Substitutions in a nanobody against a SnoaL-like protein

The target is a SnoaL-like domain-containing protein from Burkholderia.

Target sequence: MDREQRDEASRRWIQAAAQTPEAQALIALGWQVVSPYGYSHASGWTIERCKIDGEWRTLLWKGLHIYDRFPDPEAAATHHADLTLDRS

Starting nanobody, numbered sequentially rather than by an antibody scheme: QVQLQESGGGLVQAGGSLRLSCAASGTDISDLIPGWYRQAPGKERELVAGIDSDDSTEYADSVKSRFTISRDNAKNTVYLQMNSLKPEDTAVYYCAAYDRIYTGELYWGQGTQVTVSS

All structures and binding outcomes here are computational predictions, and none has been measured.

1. Is changing the binder's glutamate 105 to aspartate predicted to strengthen or weaken binding? Result: Neither; predicted binding stays about the same. In the starting design, this CDR3 glutamate rests against target Lys51 and forms a salt bridge with it. Aspartate keeps the negative charge on a shorter side chain, which may be why it is tolerated, although the mutant cannot be placed reliably on the target. The starting design remains the current lead.

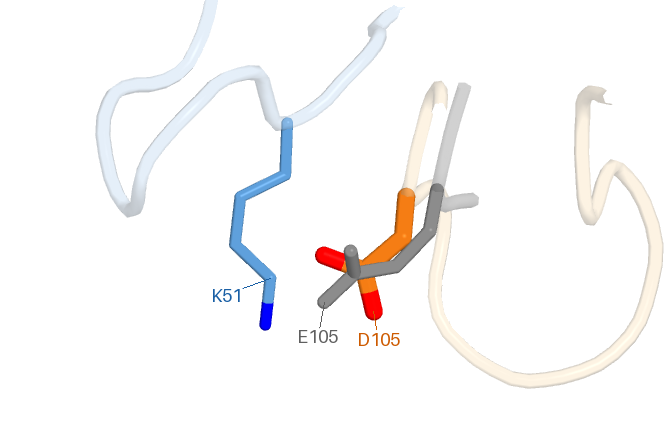
Glutamate 105 to aspartate beside target Lys51, with the old side chain in gray, the new one in orange and the target residue in blue. These views use one predicted model apiece and draw its polar contacts as dashes; some don't hold up in repeat predictions, and the text doesn't count them.

2. What verdict describes the predicted effect on binding of arginine 100 to isoleucine, in the binder's CDR3? Result: Decline. Arg100 pairs its positive charge with Glu48 on a target strand. The mutant's position is uncertain, but isoleucine is uncharged and cannot form that salt bridge, a likely reason for the setback. Arginine stays.

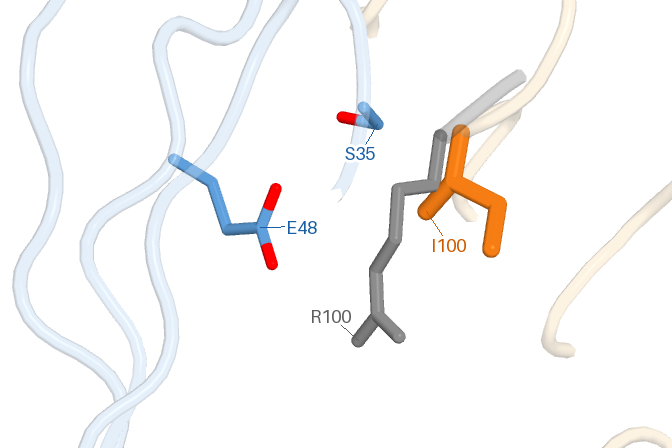
Arginine 100 to isoleucine, overlaid on the earlier design's pose, with target Ser35 and Glu48.

3. Does glycine 104 to lysine, in the binder's CDR3, help or hurt predicted binding? Result: It hurts. Gly104 forms a main-chain hydrogen bond with the backbone of target Lys51. So close an approach may leave little room for a side chain, or may need glycine's unusual flexibility. There is no dependable model of the mutant complex to settle this, and glycine is retained.

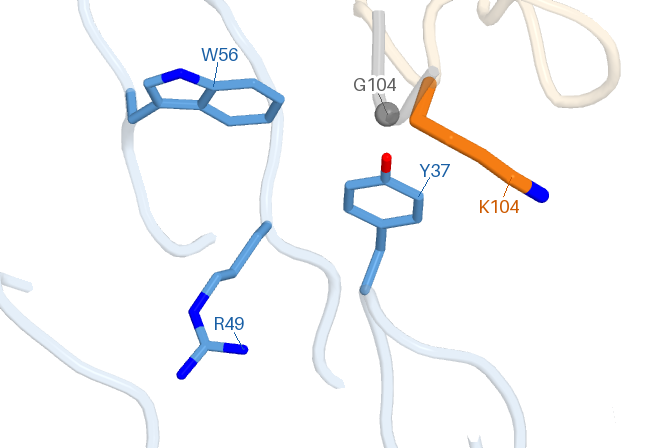
Glycine 104 to lysine, with target Tyr37, Arg49 and Trp56.

4. Is aspartate 55 to glycine, in the binder's CDR2, expected to reduce binding? Result: No, it is expected to increase it. Neither residue makes a consistent contact with the target, so the contacts do not explain the gain. Removing a negative charge or letting the loop turn more freely could help indirectly. This mutant becomes the current lead, and Gly55 is carried forward.

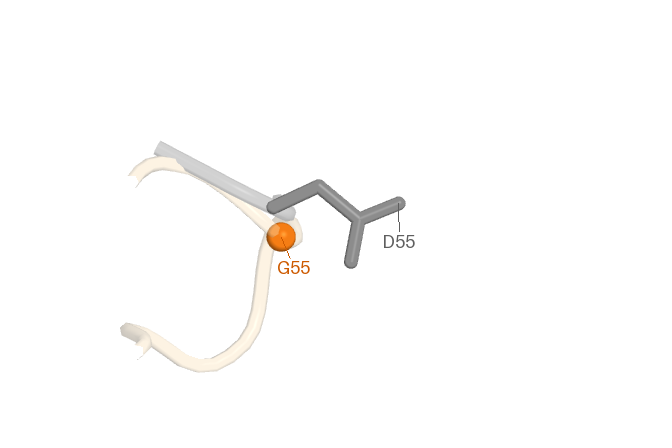
Aspartate 55 to glycine, with no target residue near enough to draw.

5. Does tyrosine 98 to histidine, in the binder's CDR3, compromise predicted recognition of the target? Result: Yes, predicted recognition is compromised. Tyr98 hydrogen-bonds to target Glu48 and lies against target Glu48, Cys50 and Trp61. Histidine's smaller, more polar ring probably covers this patch less well, though the mutant's contacts cannot be assigned with confidence. The current lead keeps tyrosine.

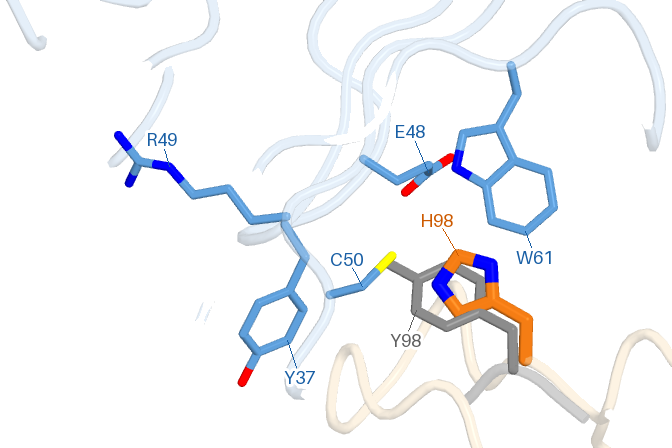
Tyrosine 98 to histidine, with target Tyr37, Glu48, Arg49, Cys50 and Trp61.

6. Is leucine 106 to proline, in the binder's CDR3, predicted to strengthen or weaken binding? Result: It is predicted to weaken it greatly. Leu106 sets its side chain against target Ile52 and shares a backbone hydrogen bond with target Lys51. Proline lacks the amide hydrogen and restricts the main chain, so it could disrupt both the pairing and the hydrophobic contact. No trustworthy arrangement emerges for the mutant, and it is set aside.

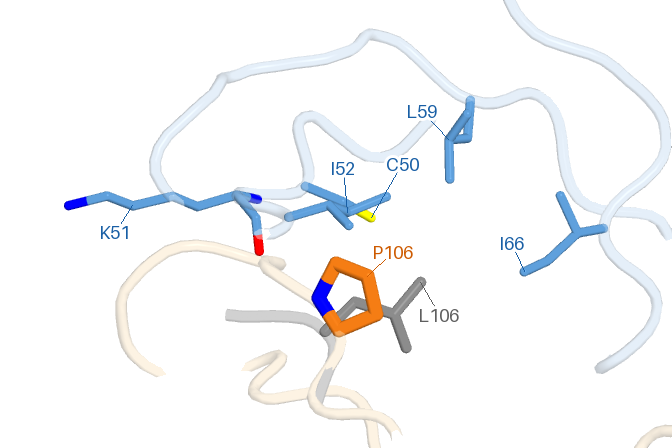
Leucine 106 to proline, overlaid on the earlier design's pose, with target Cys50, Lys51, Ile52, Leu59 and Ile66.

7. What is the predicted binding consequence of aspartate 52 to arginine, in the binder's CDR2? Result: Improvement, and a large one. Both side chains lie against Leu64 in a target loop, and arginine gains no salt bridge despite the reversal of charge. The new contacts appear elsewhere: binder Leu106 meets target Cys50, and binder Trp108 meets target Ile66. This suggests that the nanobody settles more snugly against the target's strands. The mutant becomes the current lead, carrying Arg52 and Gly55.

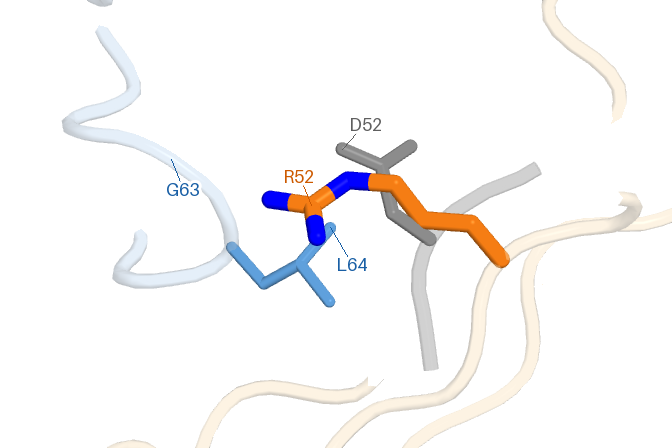
Aspartate 52 to arginine, with target Gly63 and Leu64.

8. Does glycine 50 to glutamine, in the binder's CDR2, help or hurt modelled binding? Result: It hurts badly. Gly50 only grazes target Leu64, but having no side chain may be what leaves room for that target loop. Glutamine would plausibly crowd the space, although the mutant complex is too uncertain to show a clash. Glycine stays.

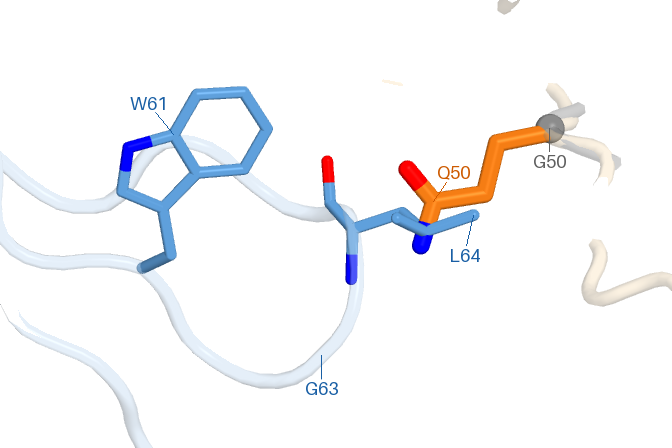
Glycine 50 to glutamine, overlaid on the earlier design's pose, with target Trp61, Gly63 and Leu64.

9. With Arg52 now in the binder, does changing its tyrosine 98 to histidine reduce predicted binding? Result: Yes, it reduces it sharply. Histidine still touches target Glu48 and Cys50, but it loses both the hydrogen bond to Glu48 and the contact with target Trp61. The smaller ring seems unable to span the patch, though this mutant alone cannot show which loss matters more. The current lead is unchanged.

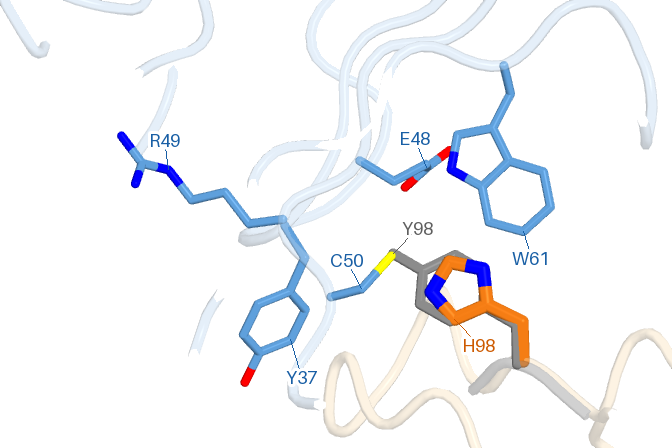
Tyrosine 98 to histidine in the binder carrying Arg52, with target Tyr37, Glu48, Arg49, Cys50 and Trp61.

10. Is proline 34 to methionine, in the binder's CDR1, expected to compromise recognition? Result: No, predicted recognition improves. Neither residue holds a lasting contact with the target, but the neighboring binder Ile33 now rests on target Leu64. Meanwhile, binder Arg100 loses a backbone hydrogen bond to target Ser35, and binder Glu105 loses its salt bridge with target Lys51. Releasing proline's constraint may let CDR1 adjust enough to outweigh those losses. Met34 joins Arg52 and Gly55 in the current lead.

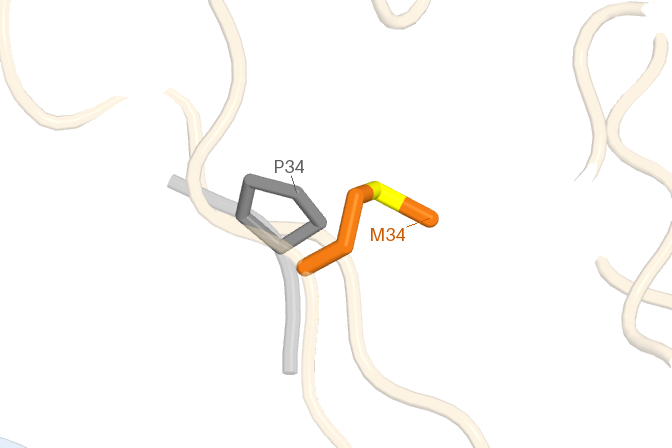
Proline 34 to methionine, with no target residue close enough to show.

11. Is isoleucine 101 to threonine, in the binder's CDR3, predicted to strengthen or weaken binding? Result: Neither; predicted binding is about level. Ile101 uses its backbone to hydrogen-bond to Ser10 on a target helix. The smaller, more polar threonine lacks that bond and only brushes target Pro36, suggesting that neither the bond nor isoleucine's bulk contributes much. The substitution is not adopted.

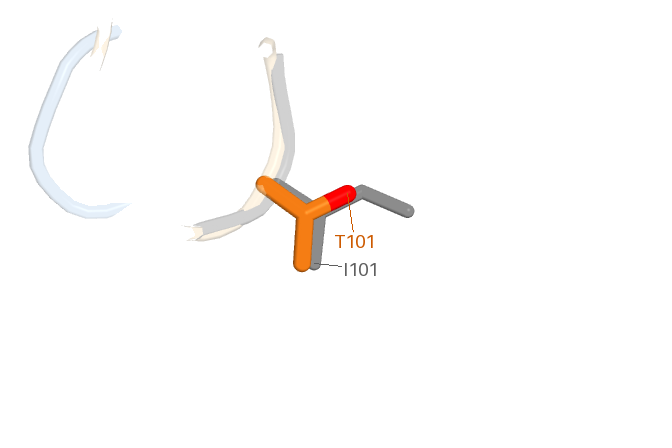
Isoleucine 101 to threonine, with no target residue near enough to draw.

12. What verdict sums up the predicted change in binding from tyrosine 98 to phenylalanine in the binder? Result: None. Removing the hydroxyl removes the hydrogen bond to target Glu48, while the ring still covers target Glu48, Cys50 and Trp61. Set beside the histidine mutants, this suggests that the important feature is a nonpolar six-membered ring reaching Trp61, and that the hydrogen bond is dispensable. With no gain, the current lead retains tyrosine.

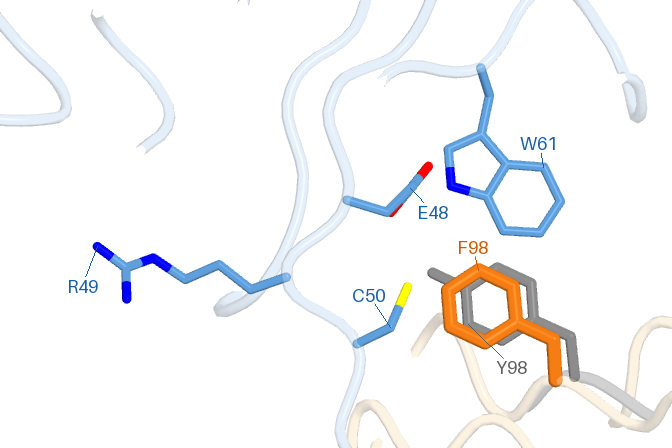
Tyrosine 98 to phenylalanine, with target Glu48, Arg49, Cys50 and Trp61.

13. Does serine 56 to threonine, in the binder's CDR2, help or hurt computed binding? Result: Neither. Threonine keeps the hydroxyl and adds a methyl group, at a position that has no regular partner on the target before or after. Such a mild change probably goes unnoticed at the interface, and serine stays.

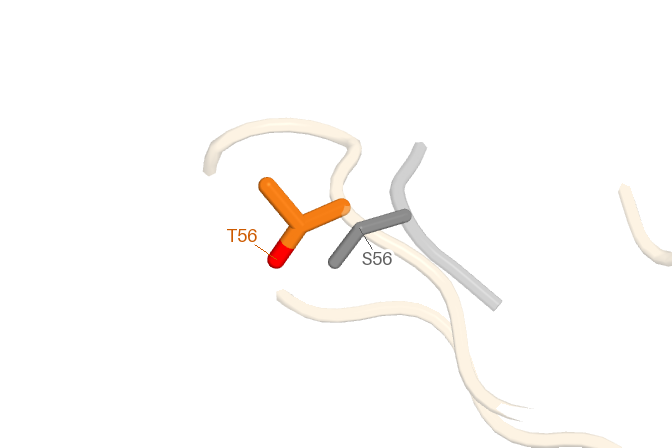
Serine 56 to threonine, with no target residue close enough to show.

14. Does aspartate 31 to glutamate, in the binder's CDR1, reduce predicted binding? Result: No, predicted binding holds. Asp31 forms a salt bridge with target Arg3, whereas the longer glutamate pairs with target Arg6, about one helical turn along. Binder Tyr102 also trades a hydrogen bond to target Asp7 for one to Arg6. The helix appears to offer an acidic side chain two comparable partners. The current lead keeps aspartate.

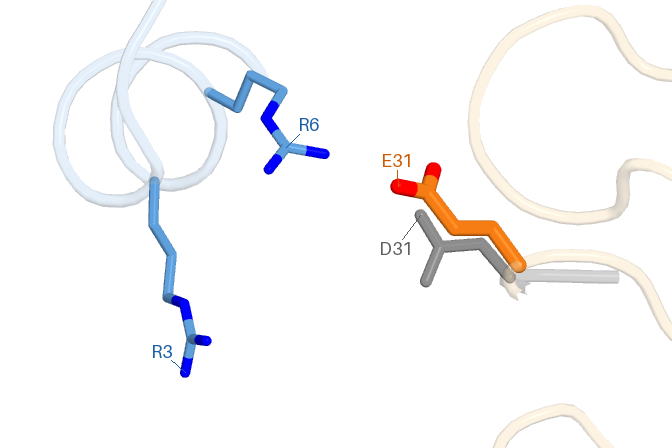
Aspartate 31 to glutamate, with target Arg3 and Arg6.

15. Does changing the binder's arginine 100 to lysine compromise modelled recognition? Result: No, modelled recognition is essentially unaffected. Like arginine, lysine lies along target Glu48 and forms a salt bridge with it. Binder Thr103 also gains a backbone hydrogen bond to target Tyr37, without evident benefit. Given the decline with isoleucine, a long, positively charged side chain seems to be what counts here. Arginine is retained.

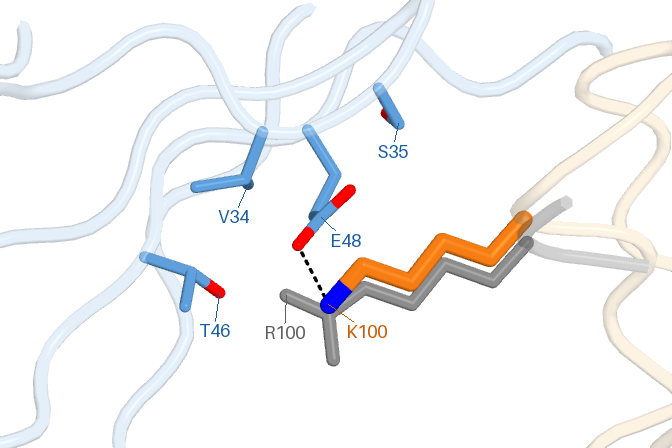
Arginine 100 to lysine, with target Val34, Ser35, Thr46 and Glu48.

16. Is glycine 50 to lysine in the binder predicted to strengthen or weaken binding? Result: It is predicted to weaken it severely. Glycine makes only glancing contact with target Leu64, and the lysine mutant cannot be positioned with confidence. Since neutral glutamine also fares much worse than glycine, bulk is a likelier cause than charge. The substitution is discarded.

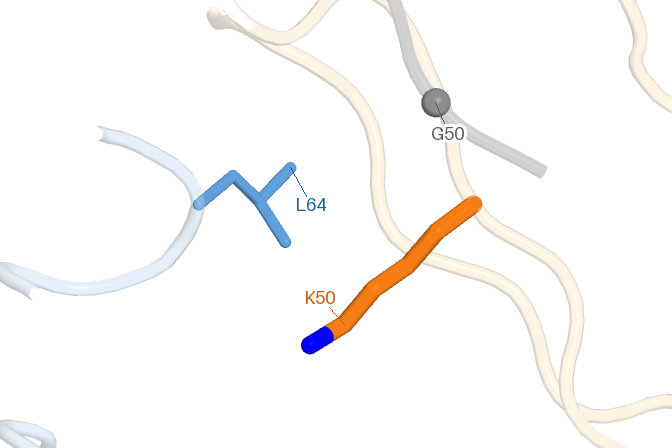
Glycine 50 to lysine, with target Leu64.

17. What effect is isoleucine 101 to alanine in the binder predicted to have on binding? Result: None. The backbone hydrogen bond to target Ser10 disappears, leaving alanine without a stable contact, and binder Tyr102 loses its hydrogen bond to target Asp7. These bonds to the helix therefore appear to add little. The current lead stands.

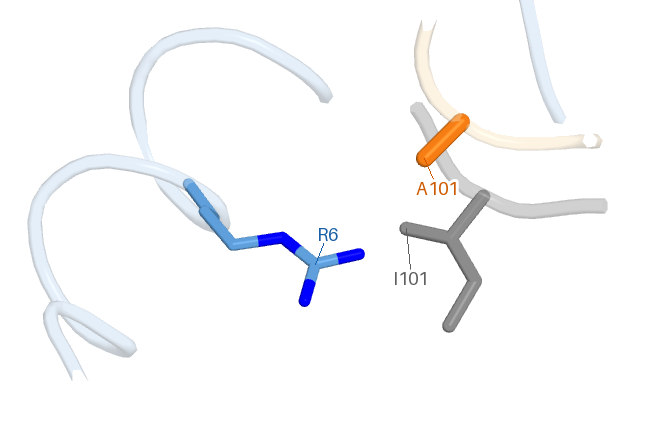
Isoleucine 101 to alanine, with target Arg6.

18. Does isoleucine 101 to leucine in the binder help or hurt predicted binding? Result: Neither. Leucine moves the branch point of the side chain and preserves the backbone hydrogen bond to target Ser10. With threonine and alanine also tolerated, this side chain seems to matter little. Isoleucine stays.

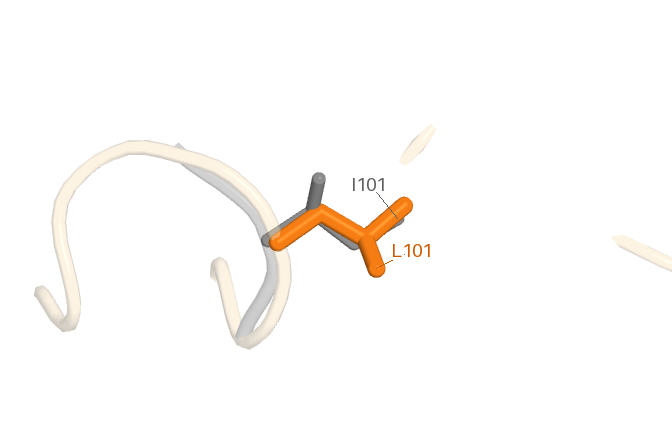
Isoleucine 101 to leucine, with no target residue near enough to draw.

The best design overall carries proline 34 to methionine, aspartate 52 to arginine and aspartate 55 to glycine. It is predicted to bind far better than the starting nanobody, and its interface is modelled with moderate confidence.

Final sequence: QVQLQESGGGLVQAGGSLRLSCAASGTDISDLIMGWYRQAPGKERELVAGIRSDGSTEYADSVKSRFTISRDNAKNTVYLQMNSLKPEDTAVYYCAAYDRIYTGELYWGQGTQVTVSS

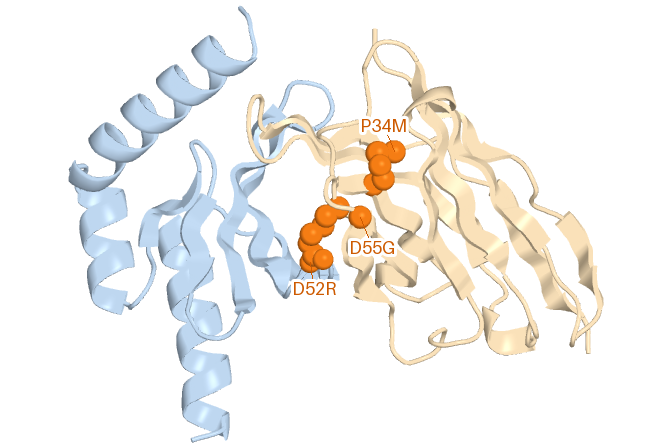
The whole final complex, with the target in pale blue, the binder in pale orange and the side chains that differ from the start as orange spheres.

The predictions favor a binder whose CDR3 lies along the target strand from Glu48 to Ile52. Binder position 98 does best with tyrosine or phenylalanine, spanning target Glu48, Cys50 and Trp61, and position 100 with arginine or lysine, pairing with Glu48. Binder Gly104 and Leu106 bond to the backbone of target Lys51, while the leucine side chain covers target Cys50 and Ile52.

A second patch gathers binder Ile33, Tyr37, Leu47, Arg52 and Glu58 around target Leu64, with binder Trp108 on target Ile66. Here the predictions strongly favor arginine over aspartate at binder position 52, and glycine at 50. Binder Met34 and Gly55 are also favored, apparently for indirect reasons. Toward the target helix the demands look looser: either acidic residue serves at binder position 31, and several side chains suit 101.

The changes to avoid in the binder, on these predictions, are long side chains in place of Gly50 or Gly104, proline at 106, histidine at 98, and exchanging the positive charge at 100 for a hydrophobic residue such as isoleucine.